Q: The target is the bacterial antirestriction protein ArdA: MPRSLKDDVISTAESFAANFADRGNFDFSVESLRPLDDLLDEISDFVTDDEHLDSVCSMAGCYIFEVARRNYGGEYYWAAEKEQPVLITGEPAFSISIFAFDKVRGRLANGSEDDIPFYFEGYVQAVEEGKKTGYNATIV

The starting minibinder is: MELSPSAQVFIYLYIKDDPELDARFREYQRKSGGDKPEAFEEFLEENREEFEEVITEVAEEEFFFRIERR

Co-folded model of the target and the binder:
């Protein structure tokens, strides 16, 4: 039976959290993004080809998505041009979009300058601005 | 055997968590001259009996297959 995009993202994030529980307390808290970032750093020397990159981007990206959705809300859509999910928070009053797969890819490629917790702070600030003013953005 | 990329990452971290295993893999990689994923797959196959239990464990888990396929 085919699953919805939302169900697939949730299932993938929960599988990540369960399977990698020895690497951190992946409880979908914002704080858990620190052990996630540490894990990405540790595997960056192994995850160097497209197949491994795609797999890690989807499992860690789904985890980031669920941290965002569970704490700040939003709906999932499929971004056909980017061939990945997008989470849009704030609809209909405002629209803050994130592409967590892209962010994981950037973290793995660029290192600590693409720190996941720091990126997530930017998302949170944009959501809070949206609540105040109706601000819209895609957080890159 | 065929391990998904996500299962390989799991086993890679398993090896890194054990200093003796990590040292053995790093020496194997140095001698083989292969990139890490290629050398990693060869290392597991040459030591299959040693890794049989963890390989069986990851094969029984749902390792991220729904999103990777889309």
């Amino acid at each position: 039976m085919p699953r919805s995009l939302k169900d697939d993202v949730i299932s993938t994030a929960e599988s990540f959290a369960a399977n990698f529980a020895d690497r951190g307390n992946f409880d979908f808290s914002v704080e858990s993004l620190r052990p996630l970032d540490d894990l990405l750093d540790e595997i960056s020397d192994f995850v160097t080809d497209d197949e491994h990159l795609d797999s890690v981007c989807s499992m860690a990206g789904c985890y980031i998505f669920e941290v965002a959705r569970r704490n700040y809300g939003g709906e999932y859509y499929w971004a056909a041009e980017k061939e990945q999910p997008v989470l849009i928070t704030g609809e209909p009053a405002f629209s803050i979009s994130i592409f967590a797969f892209d962010k994981v890819r950037g973290r793995l490629a660029n290192g600590s300058e693409d720190d996941i917790p720091f990126y997530f702070e930017g998302y949170v600030q944009a959501v809070e601005e949206g609540k105040k003013t109706g601000y819209n953005a895609t957080i890159v | 055997m065929e391990l998904s990329p996500s299962a390989q990452v799991f086993i890679y971290l398993y090896i890194k968590d054990d200093p003796e295993l990590d040292a053995r893999f790093r020496e194997y990689q140095r001698k083989s001259g292969g990139d890490k994923p290629e050398a990693f797959e060869e290392f597991l196959e040459e030591n299959r009996e040693e890794f049989e239990e963890v390989i069986t464990e990851v094969a029984e888990e749902e390792f991220f297959f729904r999103i990777e396929r889309r």

A: Every structure and binding effect described here comes from prediction rather than measurement.

Q: Would a binder with E62->W and F64->L bind less well than the starting design, our first reference?

A: Yes, it is predicted to bind less well. In the binder's tail loop, E62 makes a backbone hydrogen bond to target S15. W62 instead lies against target N19 and F20, which binder F63 stops touching, so the tryptophan may simply displace a neighbor. Position 64 has no steady contact either way. Neither substitution is kept.

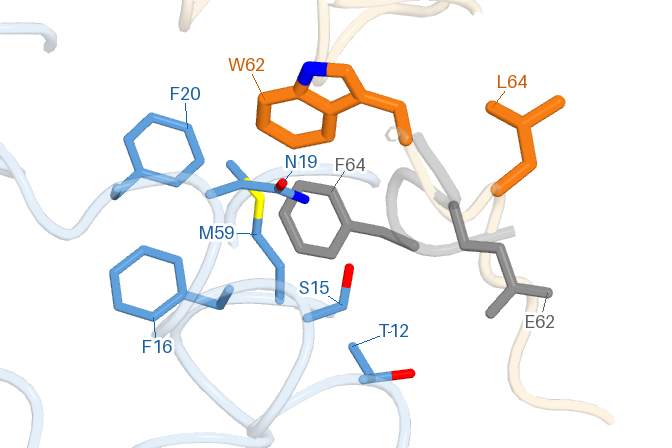
E62->W and F64->L near target S15, N19 and F20, with old side chains gray, new ones orange and target residues blue. The close-ups each come from a single predicted structure, whose polar contacts are dashed; the text follows the consensus of the predictions, so the two can differ.

Q: Is my colleague's hunch true, that D17->E with E62->Y binds more poorly than the reference?

A: Yes, far more poorly in the prediction. In the reference, binder D17 forms a salt bridge with target R23 while sitting near the like-charged target E42, and binder E62 bonds to target S15. The new design cannot be placed confidently on the target, so contacts cannot show which substitution is responsible.

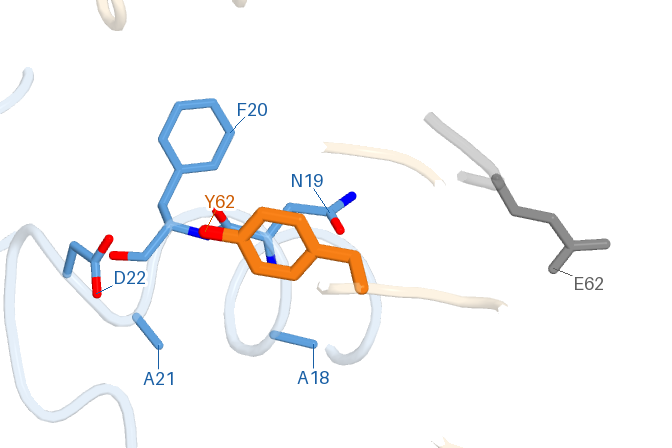
E62->Y, laid onto the reference pose, near target N19, F20 and D22.

Q: Assuming F64->G were built, would it beat the reference?

A: Probably not; they are predicted to be about even. Neither residue holds a steady contact, which may explain why the ring is dispensable here. Binder E62 gains a backbone hydrogen bond to target N19, and binder F65 meets target S11, without clear benefit. F64 stays.

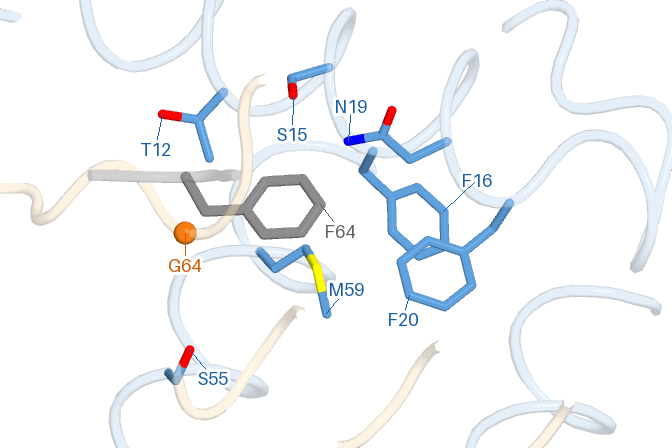
F64->G near target T12, S15 and M59.

Q: Evaluate L13->K with E68->N: better binder, worse binder, or equivalent?

A: A far worse binder, by prediction. L13, on the binder's first helix, nestles among target F20, R23, L39, E42 and I43, whereas binder E68 has no steady partner. Burying a charge in that largely hydrophobic site is plausibly costly, but the design has no reliable pose, and neither substitution is tested alone.

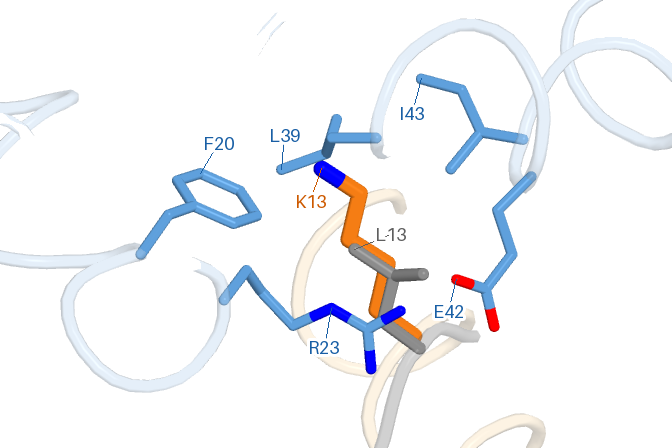
L13->K, laid onto the reference pose, among target F20, R23, L39, E42 and I43.

Q: If K16->M were made, would binding suffer?

A: Yes, predicted binding suffers. Binder K16, on the first helix, rests against target E42 and hydrogen-bonds to its backbone. Methionine's side chain cannot donate that bond and only grazes E42, which binder L13 also stops touching. The lysine seems to secure this end of the helix, and it stays.

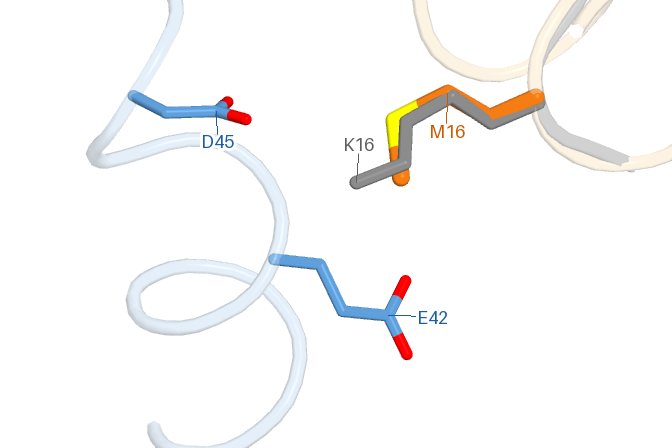
K16->M beside target E42 and D45.

Q: Would F10->M with P37->I bind less well than the reference?

A: No, it is predicted to bind better, and becomes the new reference. On the binder's third helix, P37 touches only target F46, while I37 also reaches D49 and H52. On the first helix, M10 keeps the contact with target F20 and adds N19. The broader packing apparently outweighs binder S6 losing its hydrogen bonds to target S55 and binder K36 leaving target F46. The credit belongs to the pair.

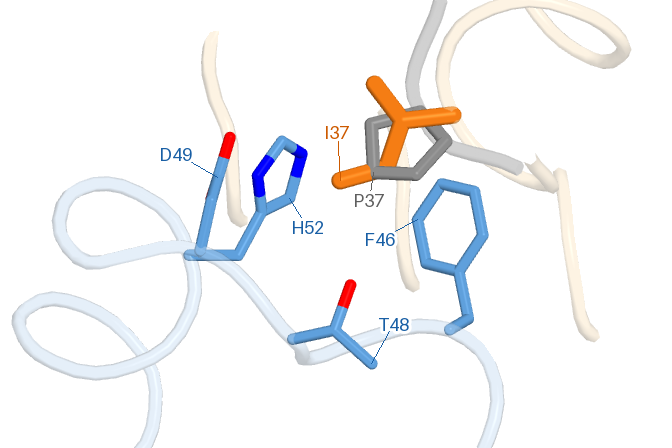
P37->I near target F46, D49 and H52.

Q: My colleague expects P5->Y to weaken binding. Is that so?

A: Yes, and the predicted loss is large. Binder P5, at the start of the first helix, sits against target E51, H52 and S55. Tyrosine instead contacts target F46, H52 and V56 and hydrogen-bonds to the F46 backbone. Meanwhile binder Q8 loses its hydrogen bond to target H52, and binder I37 trades target D49 for T48. The bulky ring may disturb its neighbors more than its new contacts repay.

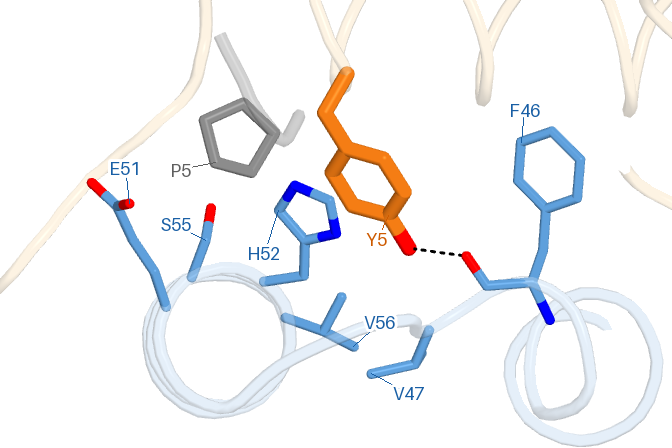
P5->Y near target F46, H52 and V56.

Q: Would a design with P5->E and K36->E beat the reference?

A: Probably not; it is predicted to fall far short, with no trustworthy pose. It removes the proline beside target E51 and the lysine that forms a salt bridge with target D45. Both substitutions put negative charge near acidic residues, so repulsion is a reasonable inference, though their shares are unknown.

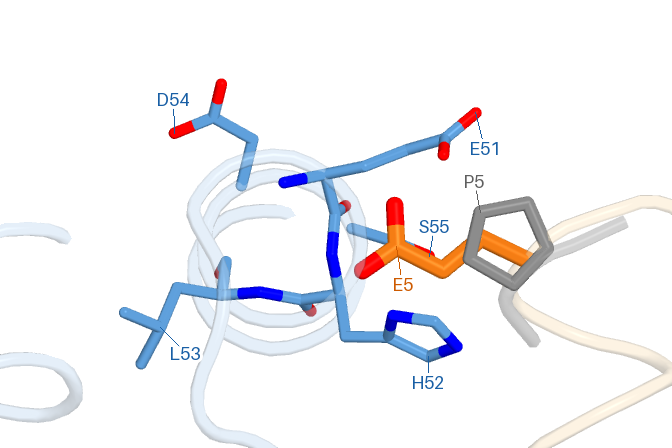
P5->E, laid onto the reference pose, near target E51, H52 and S55.

Q: How does F64->I with I67->V rate: better, worse, or equivalent?

A: Equivalent in predicted binding, so the reference stands. Binder position 64 goes from brushing target T12 to brushing M59. Further along the tail, V67 keeps isoleucine's contacts with target D8, P85 and F101 and exchanges C62 for V9. A smaller branched side chain appears adequate there.

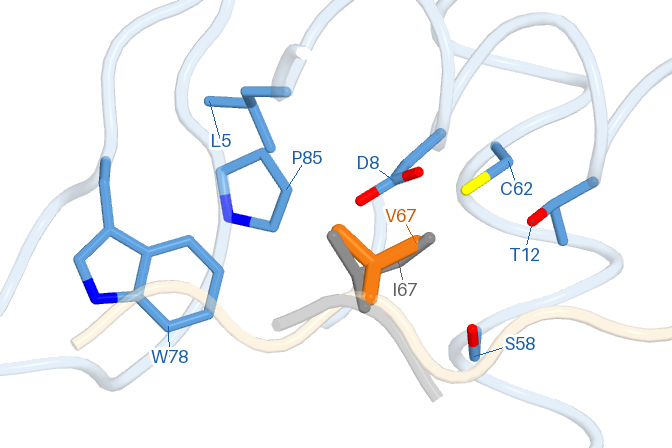
I67->V near target D8, C62 and P85.

Q: If P5->N and F63->T were made, would binding suffer?

A: Yes, it is expected to suffer. Binder N5 retains target H52 and S55 and adds a hydrogen bond to S55, but loses E51. Binder T63 replaces packing against target S15 with a hydrogen bond, and binder F65 gains target T12. Polar groups must shed water to form such bonds, so they may gain little. Either substitution could cause the loss.

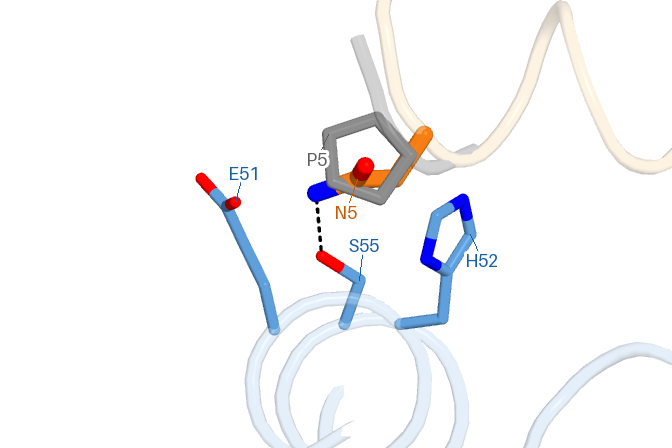
P5->N beside target E51, H52 and S55.

Q: Would E68->I bind less well than the reference?

A: No, about as well in the prediction. Unlike the unengaged glutamate, I68 settles against target D8, V9 and F101, but binder I67 gives up target D8, C62 and F101. Binder R70 gains target L5 and W78, while binder R66 approaches the like-charged target R3. The tail seems to swap one set of contacts for another, and the substitution is not kept.

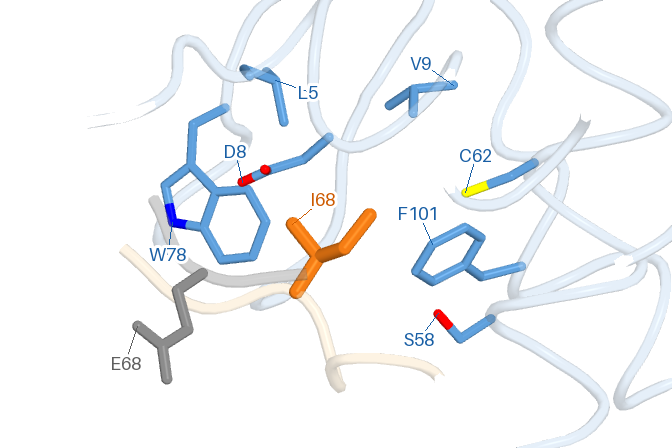
E68->I near target D8, V9 and F101.

Q: Is it true, as my colleague thinks, that E61->R binds more poorly?

A: No, predicted binding is comparable, and the reference is unchanged. Both residues at this loop position only skim target N19, so reversing the charge seems to matter little by itself.

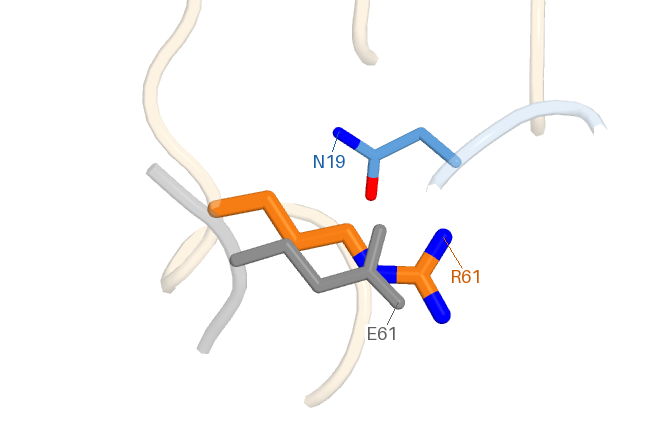
E61->R beside target N19.

Q: Assuming K36->I with E61->K were built, would it beat the reference?

A: Most likely, yes; the prediction favors it, and it becomes the reference. Binder I36 gives up the salt bridge to target D45 but lies against both D45 and F46. Binder K61 contacts target N19 and makes a backbone hydrogen bond to it. Binder M10 loses target N19, while binder K16 gains packing against target E42. More hydrophobic cover for F46 could help, but neither substitution is isolated.

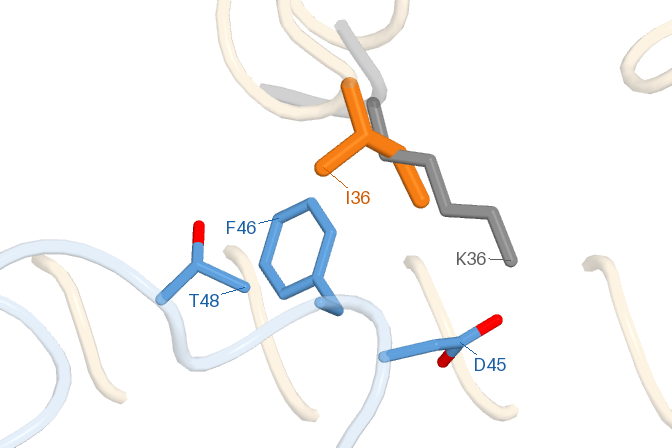
K36->I near target D45, F46 and T48.

Q: Evaluate Q8->T: better, worse, or equivalent?

A: Worse, as modelled. On the binder's first helix, threonine keeps both glutamine's packing against target F46 and a hydrogen bond to target H52. Binder I37 loses target D49, but the contacts otherwise do little to explain the drop. Q8 stays.

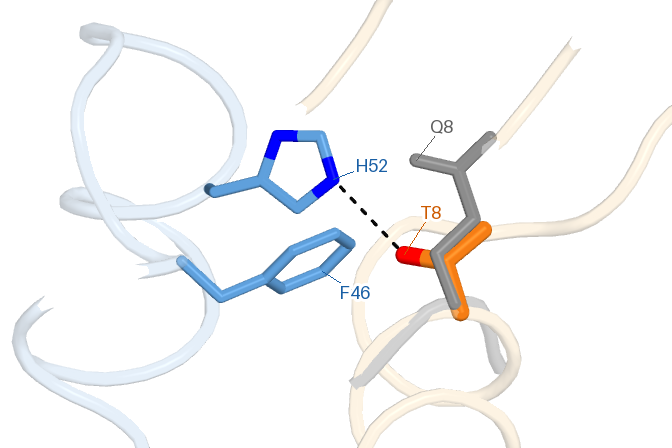
Q8->T beside target F46 and H52.

Q: If S6->P were made, would binding suffer?

A: No, predicted binding improves, making this the reference. Binder S6 touches target M59, and proline adds S55. Proline is often comfortable in a helix's first turn, where its rigidity may help. Elsewhere, binder M10 regains target N19, and binder E62 makes backbone hydrogen bonds to target S15 and N19 as binder K61 loses its own, so the gain may not be purely local.

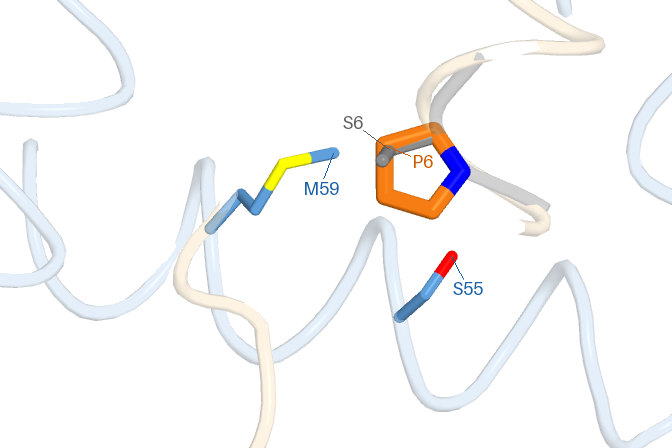
S6->P beside target S55 and M59.

Q: Would I37->V with F63->Q bind less well than the reference?

A: Yes, less well according to the prediction. The shorter V37 keeps target F46 and H52 but no longer reaches D49. Q63 trades packing on target N19 for backbone hydrogen bonds to S15 and N19, which binder E62 loses. Binder F64 also leaves target S11, though binder Y12 gains packing against target D45. Lost packing at either substituted site could account for the result.

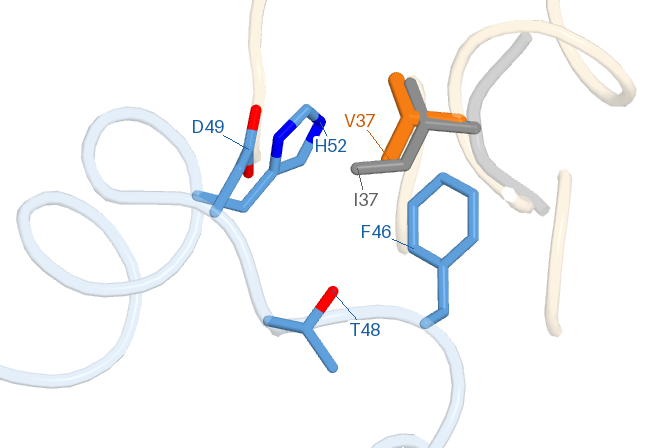
I37->V near target F46, D49 and H52.

Q: Which design is best overall?

A: The one carrying S6->P, F10->M, K36->I, P37->I and E61->K. It has a confidently modelled interface and is predicted to bind far better than the start.

Its sequence is: MELSPPAQVMIYLYIKDDPELDARFREYQRKSGGDIIEAFEEFLEENREEFEEVITEVAEKEFFFRIERR

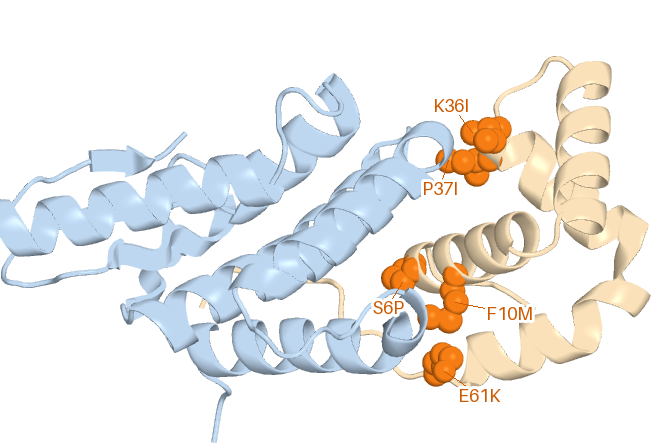
The final complex, with the target pale blue, the binder pale orange and side chains that differ from the start as orange spheres.

Q: What does this target want from a binder?

A: The predictions favor hydrophobic cover around target F20, I43 and F46. The binder's first helix supplies V9, M10, Y12 and L13, and its third adds I36, I37 and F40 around F46, although M10, I36 and I37 each arrive in paired substitutions. Compact prolines suit binder positions 5 and 6. Around this core, the favored design keeps polar links from binder Q8 to target H52, binder K16 to the target E42 backbone, and binder D17 to target R23.

The binder's tail tolerates several changes at 61, 64, 67 and 68, but new contacts there often just replace a neighbor's. The predictions disfavor tyrosine at 5, threonine at 8 and methionine at 16. With less certainty, because the substitutions come in pairs, they also argue against charge at 13, large aromatics at 62, polar replacements for F63, and acidic residues facing target D45 and E51.